Engineer: The target is a putative peroxiredoxin from Sphingobium: MRDLRIIVTTGDAERLRGALVLACAQAALGGQASIFLQLDAVGLLQPSTQAPRDDAHRAAGLPTLATLVEEAVALGVTLTACQSGLALYRLSVGELPDGVEVGGPVSFLQATHDQARLILA

The starting binder is a nanobody, numbered sequentially along its chain: QVQLVESGGGLVQAEGSLRLSCLVSGDIPSIYVLGWYRQAPGKQREFVARITFNGNTKYADSVRGRFTISKDNSKKTLYLQMGSLQPEDTAVYYCRLYDGRGYWGQGTQVTVSS

Structure prediction before any mutation:
Amino acid sequence: MRDLRIIVTTGDAERLRGALVLACAQAALGGQASIFLQLDAVGLLQPSTQAPRDDAHRAAGLPTLATLVEEAVALGVTLTACQSGLALYRLSVGELPDGVEVGGPVSFLQATHDQARLILA
Amino acid sequence: QVQLVESGGGLVQAEGSLRLSCLVSGDIPSIYVLGWYRQAPGKQREFVARITFNGNTKYADSVRGRFTISKDNSKKTLYLQMGSLQPEDTAVYYCRLYDGRGYWGQGTQVTVSS
Repeated sequence: MRDLRIIVTTGDAERLRGALVLACAQAALGGQASIFLQLDAVGLLQPSTQAPRDDAHRAAGLPTLATLVEEAVALGVTLTACQSGLALYRLSVGELPDGVEVGGPVSFLQATHDQARLILA
Repeated sequence: QVQLVESGGGLVQAEGSLRLSCLVSGDIPSIYVLGWYRQAPGKQREFVARITFNGNTKYADSVRGRFTISKDNSKKTLYLQMGSLQPEDTAVYYCRLYDGRGYWGQGTQVTVSS
């Protein structure tokens, strides 16, 4: 099963939610998944951030954005916050959700194998 | 809601066999993935095997050829037949159902002694 590698660049919580759902499905199928959060997407990892649609998802019996992050980490999905995004939002590493790694475009591309599926969300 | 209850864990000698069961109850969706995961002390939870609603299976490389995943739809039960067990297979084994939402069991301990 080819690795699934997803890039999220916007502060649109629904794009990150979609990426997390696909990454968790990939993990459930026994595959490897990675999400690289760049630019404004890093802001979605701030403490106390609630996604605007969390109440609608909760009412439908679906997880919130924060719960999806926790589930992805627990399943071995690699979540990487870009160093420049941390600087943009003045976030320290200690403020990131448990299990989120720090990296950059160079390290993300070095880890992307030729046969990986690369998706920009 | 879906509930998962594992059973069948225990102490077994190296090279022995064990069969784990996971009873699935509640509002089971028509499209899902059922899987086994394990967590050894001080290690991250790792994928062991999964079976899709339509019967496709996959195994971690470390267990391929030794473990067999199966399900019985009429009994709503997931199985893991574990053979040729080694001390490194010692872990808490978890059943999981995924349908866009993840459901976990509470786990069952497997201990393989040399």

Analyst: Every structure and outcome here is a computed prediction, and none comes from a laboratory measurement.

Engineer: The first mutant is R50->V, in the binder's CDR2. How does it fare?

Analyst: It is a large predicted loss. In the starting design, R50 lies against the target's L29 and hydrogen bonds to its backbone. Valine is much shorter and has no side-chain donor, which may be the trouble, but the mutant cannot be placed on the target reliably. The starting design remains the baseline.

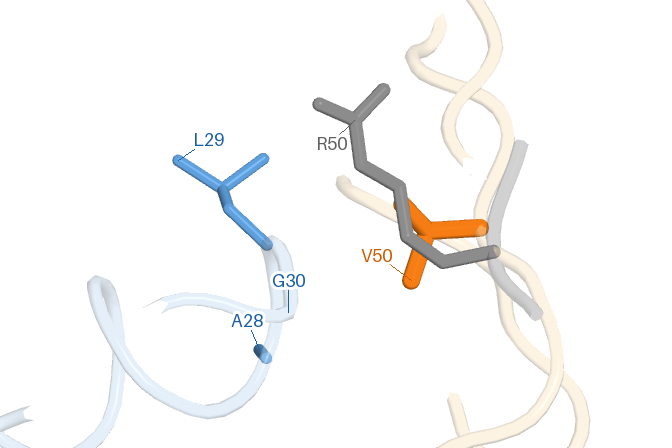
R50->V beside target residues A28, L29 and G30, with the old side chain gray, the new one orange and the target blue. In every panel, a dashed line is a polar contact in that particular model; the description keeps to bonds found in a majority of the models.

Engineer: What about Y98->M, in CDR3?

Analyst: That scores far below the baseline. The binder's Y98 covers C24, A25 and A28 on a target helix and hydrogen bonds to the backbone of the target's V21. Methionine is hydrophobic but has neither the flat ring nor the hydroxyl, and no dependable binding mode emerges for it.

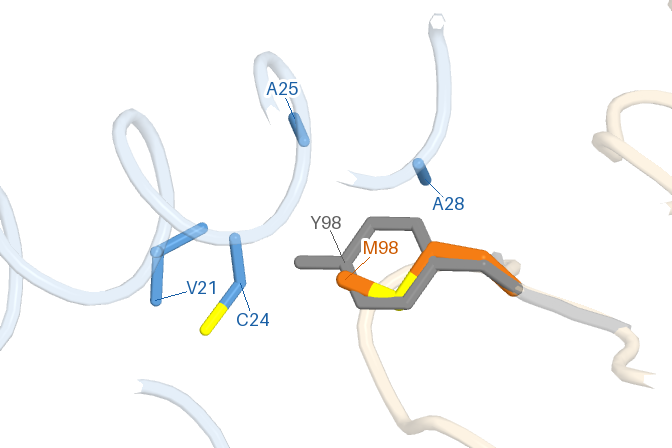
Y98->M, laid onto the earlier design's pose, with target residues V21, C24, A25 and A28.

Engineer: And Y98->T?

Analyst: The predicted loss is again large, and the binder's position is uncertain. Threonine has a hydroxyl, but close to the main chain, so it probably cannot reach the target's V21 or cover the helix as tyrosine does.

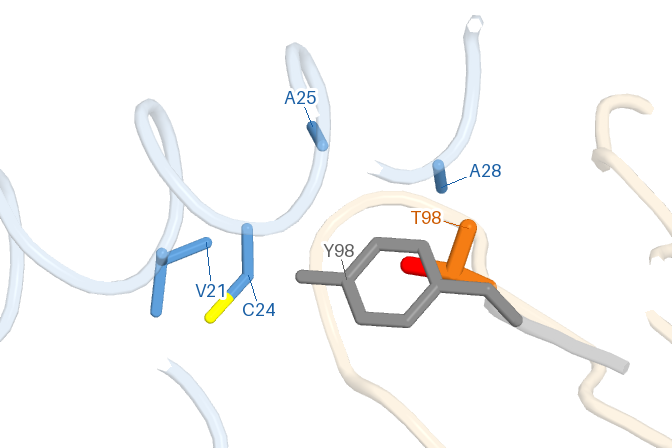
Y98->T with target residues V21, C24, A25 and A28.

Engineer: How does Y98->D compare?

Analyst: It also falls far below the baseline, with no trustworthy arrangement to inspect. Aspartate is short and charged, a plausible mismatch for the target's nonpolar patch of cysteine and alanines. Y98 stays.

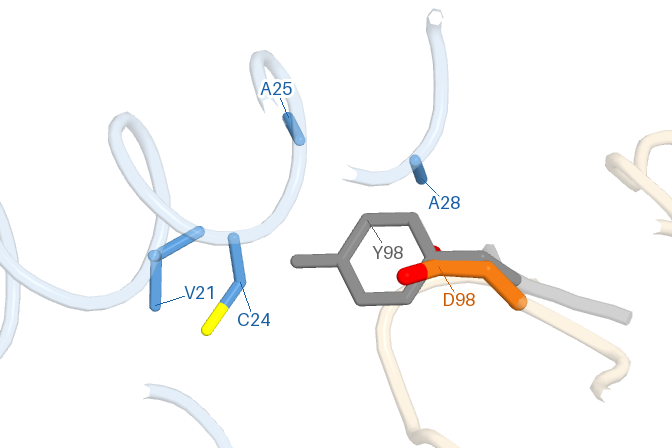
Y98->D with target residues V21, C24, A25 and A28.

Engineer: Next is R96->Y, also in CDR3.

Analyst: This brings a large predicted gain and becomes the baseline. R96 rests against the target's L75, whereas Y96 sits against the target's A28 and hydrogen bonds to its backbone. Other binder residues benefit too: the framework's Y37 gains hydrogen bonds to the backbone of target residues A27 and L75, and Y98 now touches L75. An uncharged ring seems to let the whole binder face settle better on this largely nonpolar surface.

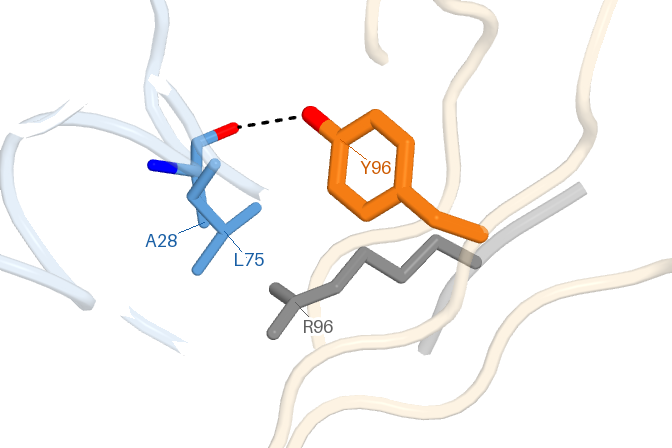
R96->Y with target residues A28 and L75.

Engineer: With Y96 in place, what does Y98->I do?

Analyst: It scores far below the new baseline, and the complex is too uncertain to read. Isoleucine would have to replace a ring that now spans the target's C24, A25, A28 and L75 and bonds to V21. Hydrophobicity alone apparently is not enough.

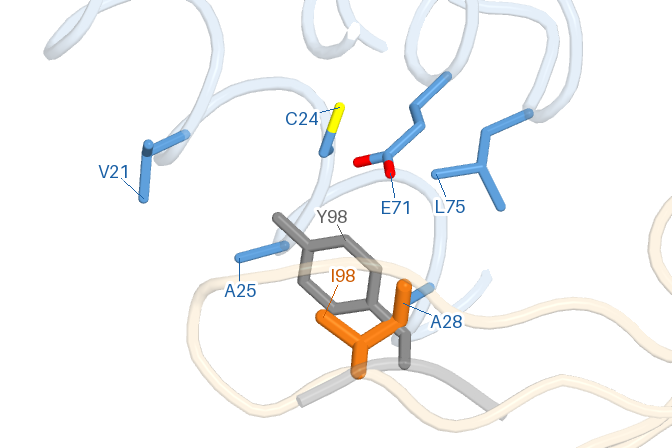
Y98->I with target residues V21, C24, A25, A28, E71 and L75.

Engineer: What happens with Y96->D?

Analyst: A large loss is predicted. D96 only grazes the target's L75, giving up both the contact and the hydrogen bond that tyrosine makes with the target's A28. The binder's Y37 also loses its bond to the L75 backbone. Since arginine and aspartate both trail tyrosine, I infer that this position prefers a large, neutral side chain. Y96 is kept.

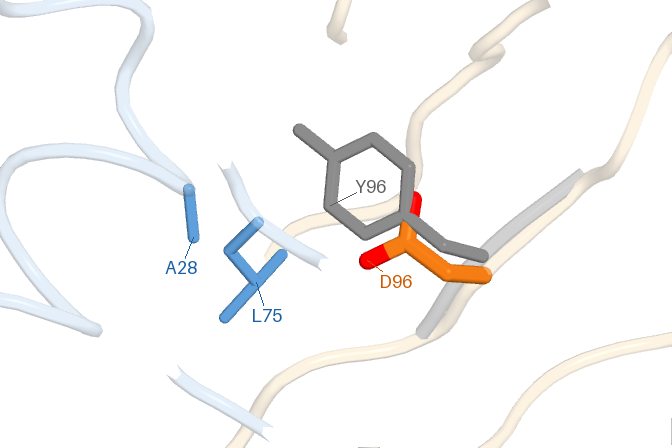
Y96->D with target residues A28 and L75.

Engineer: And Y98->R?

Analyst: That scores clearly below the baseline. R98 still touches the target's C24 and A28 and forms a salt bridge with its E71, but lacks the bond to V21 and the contacts with A25 and L75. The binder's Y96 also lets go of A28, and Y37 loses its bond to L75. The new charge pair does not appear to make up for all that.

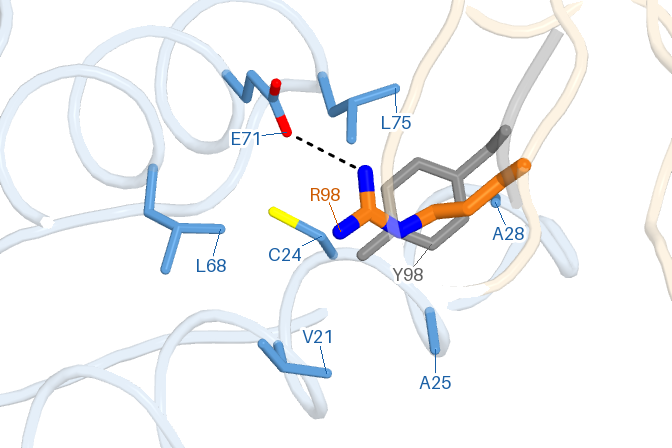
Y98->R with target residues V21, C24, A25, A28, L68, E71 and L75.

Engineer: Back in CDR2, how is R50->Q?

Analyst: The prediction is a large loss, without a reliable placement of the binder. Glutamine can donate hydrogen bonds, but it is shorter than arginine and uncharged. Being polar does not seem sufficient to reproduce R50's hold on the target's L29.

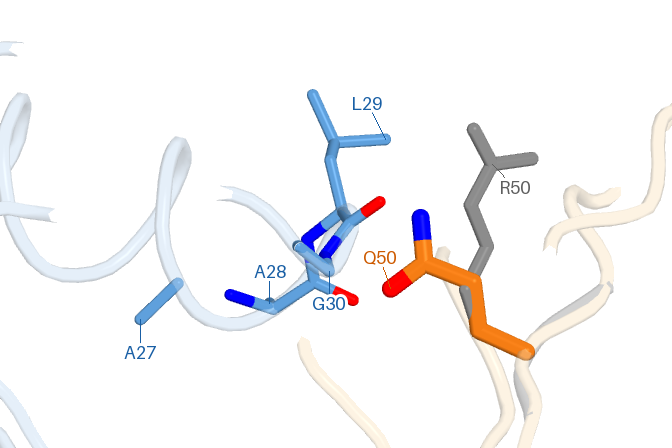
R50->Q, laid onto the earlier design's pose, with target residues A27, A28, L29 and G30.

Engineer: What about G102->V, in CDR3?

Analyst: It scores clearly above the baseline and is carried forward alongside Y96. G102 hydrogen bonds to the target's E71 through its own backbone. V102 keeps that bond and adds side-chain contact with the target's E71 and L75. The likely benefit is that a compact hydrophobic group fills space that glycine leaves empty.

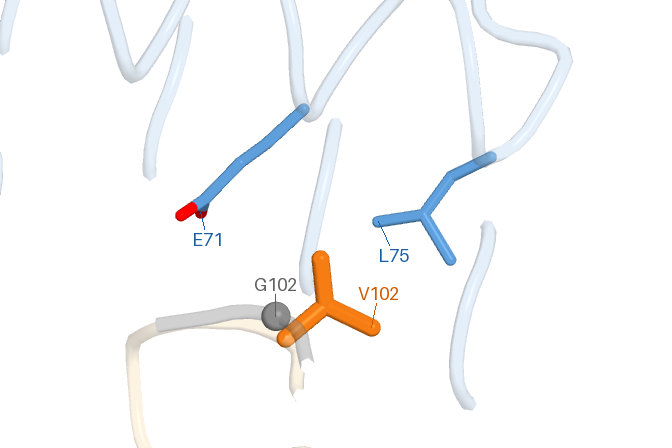
G102->V with target residues E71 and L75.

Engineer: On that baseline, the next change is K58->R, in CDR2.

Analyst: The predicted result is essentially unchanged, so K58 stays. Lysine touches G30 in a target loop. Arginine keeps that contact, hydrogen bonds to the G30 backbone and reaches the target's M1 as well. Those extra contacts bring no evident advantage.

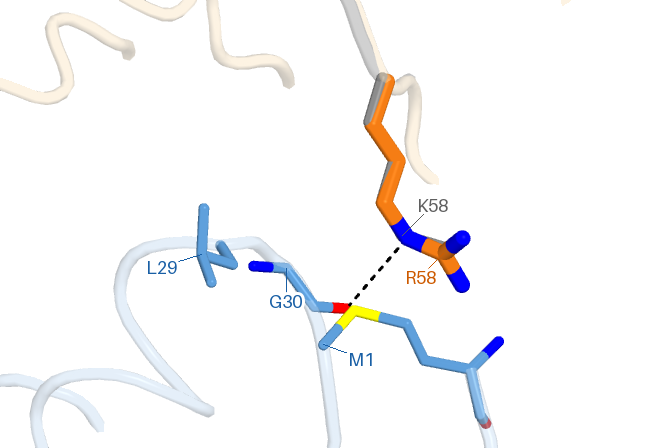
K58->R with target residues M1, L29 and G30.

Engineer: What does Y98->G give?

Analyst: A large predicted loss. With no side chain, G98 makes no lasting contact with the target. The binder's V102 also loses its bond to and contact with the target's E71, although K58 picks up a bond to the target's G30 backbone. The ring may therefore help position the rest of CDR3, besides covering the helix.

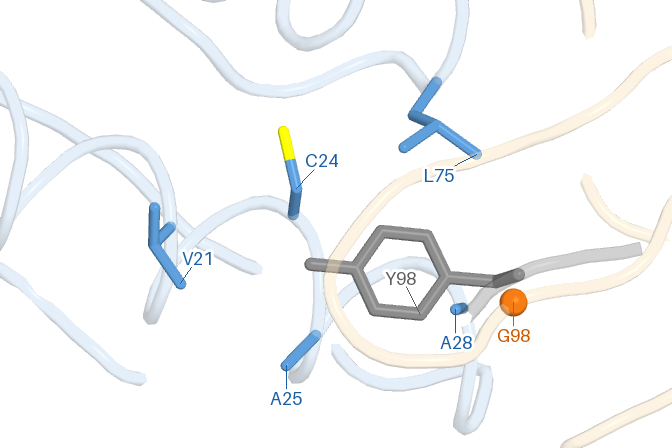
Y98->G with target residues V21, C24, A25, A28 and L75.

Engineer: And T52->I, in CDR2?

Analyst: It scores about level with the baseline, and T52 is retained. Both side chains only brush the target's L29, so the added hydrophobic surface probably has little to press against.

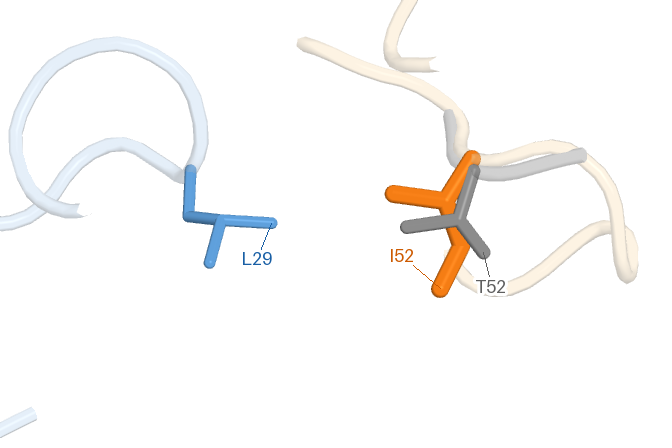
T52->I with target residue L29.

Engineer: How does Y98->R do now that the baseline has V102?

Analyst: Here it lands far below the baseline. R98 does bond to the target's V21 backbone and touch C24, A25 and A28, but it misses L75. The binder's V102 loses its own contact with L75 and its bond to the target's E71, while K58 gains a bond to the target's G30. Matching tyrosine's hydrogen bond is apparently not enough when the neighboring contacts slip.

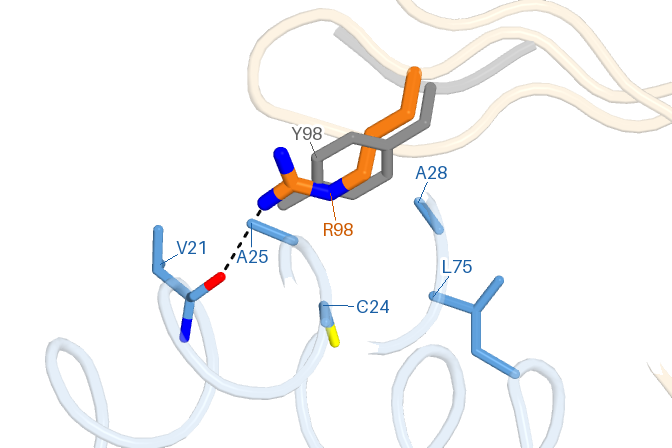
Y98->R with target residues V21, C24, A25, A28 and L75.

Engineer: What about Y98->W?

Analyst: The prediction shows neither gain nor loss, so the baseline keeps Y98. W98 lies against the target's V21, C24, A25, A28 and L75 without the hydrogen bond to V21. It is the only replacement tried here that matches tyrosine, which suggests that a broad aromatic face matters more than that bond.

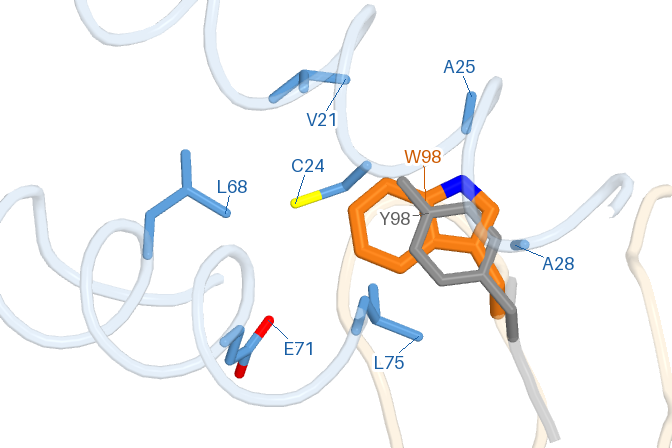
Y98->W with target residues V21, C24, A25, A28, L68, E71 and L75.

Engineer: How does V102->H fare?

Analyst: It is a large predicted loss. H102 touches the target's C24 and E71 but gives up valine's backbone bond to E71 and its contact with L75. The binder's Y37, Y96 and Y98 lose their bonds to the target's L75, A28 and V21, respectively. In exchange, Y96 touches L75 and the binder's W104 bonds to E71. The larger, more polar ring seems to push the interface out of its favored arrangement, and V102 stays.

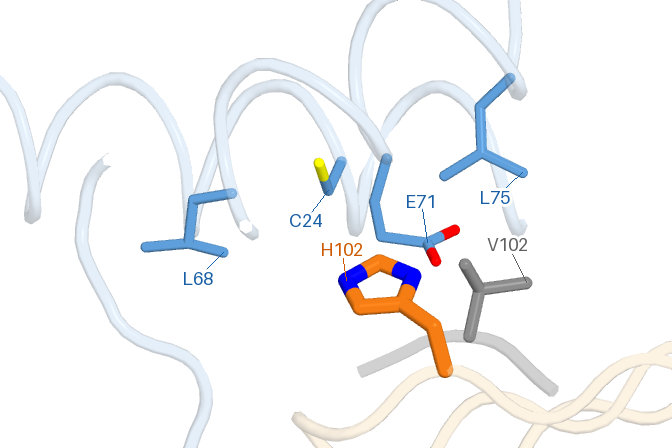
V102->H with target residues C24, L68, E71 and L75.

Engineer: And R50->T?

Analyst: This mutant scores clearly below the baseline. T50 still touches the target's L29, but hydrogen bonds to the backbone of A28 instead of L29. As valine and glutamine also lose, arginine's reach or its charged tip may be what suits this spot at the end of the target helix.

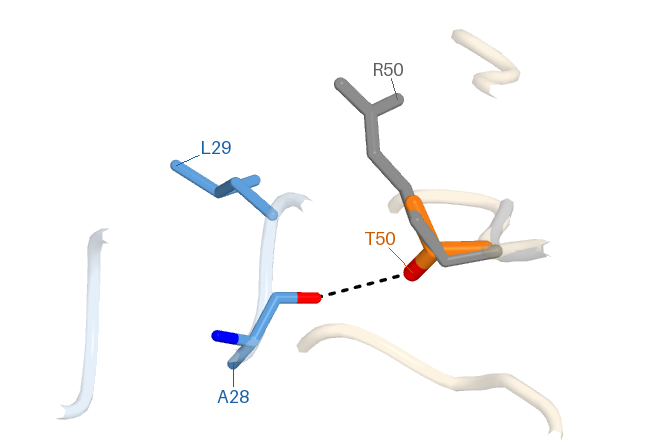
R50->T with target residues A28 and L29.

Engineer: What does V33->N do, in CDR1?

Analyst: It carries a large predicted loss. V33 sits against the target's L29, which N33 hardly reaches. The binder's Y98 also loses contact with the target's L75, and V102 loses its bond to the target's E71. A polar amide is probably a poor partner for leucine, and the disturbance appears to spread into CDR3.

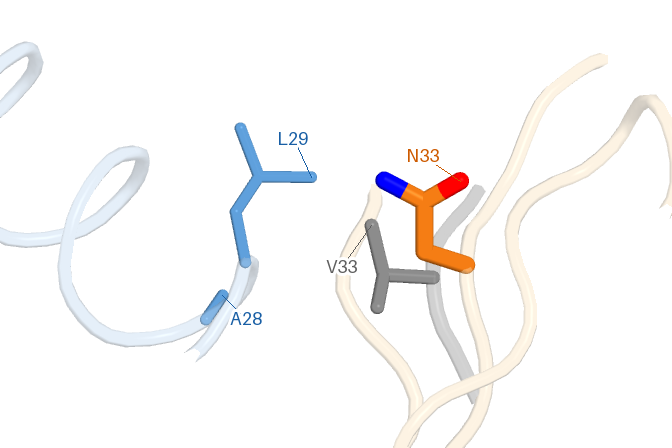
V33->N with target residues A28 and L29.

Engineer: Which design is best overall?

Analyst: The one carrying R96->Y and G102->V. It scores far above the starting design, and its interface is predicted with confidence.

Its sequence is: QVQLVESGGGLVQAEGSLRLSCLVSGDIPSIYVLGWYRQAPGKQREFVARITFNGNTKYADSVRGRFTISKDNSKKTLYLQMGSLQPEDTAVYYCYLYDGRVYWGQGTQVTVSS

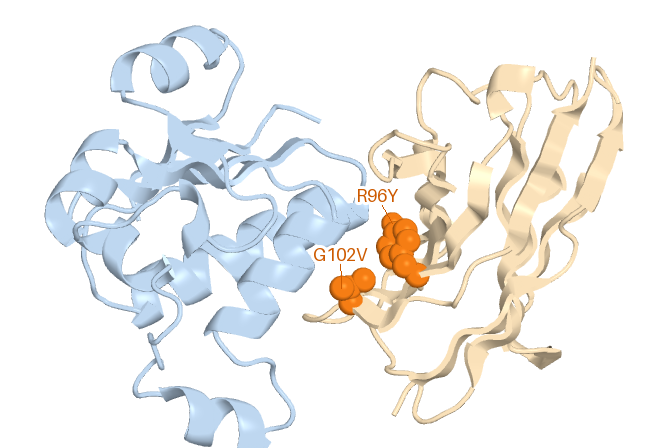
The whole final complex, with the target pale blue, the binder pale orange and the side chains that differ from the start as orange spheres.

Engineer: So what does this target want from a binder?

Analyst: The predictions favor covering its helical surface from V21 to L29, together with E71 and L75, using nonpolar side chains and hydrogen bonds to the target's backbone. On the binder, that means a large aromatic at 98, either tyrosine or tryptophan, tyrosine at 96 against the target's A28, and a compact valine at 102 against its E71 and L75. Beside the target's L29, they favor arginine at binder position 50 and valine at 33. Positions 52 and 58 each tolerate the one change tried, without benefit.

Several unchanged binder residues complete the modelled interface, though no mutant tests them. Y37 bonds to the target's A27 and L75, F47 touches its G30, W104 meets its A74 and L75, and R101 touches its P63 and forms a salt bridge with E71.

The predictions disfavor nonaromatic residues at binder position 98, charge at 96, shorter side chains at 50, histidine at 102 and asparagine at 33. They also argue against trading the existing contacts of the binder's Y37, Y96, Y98 and V102 for a new salt bridge or hydrogen bond.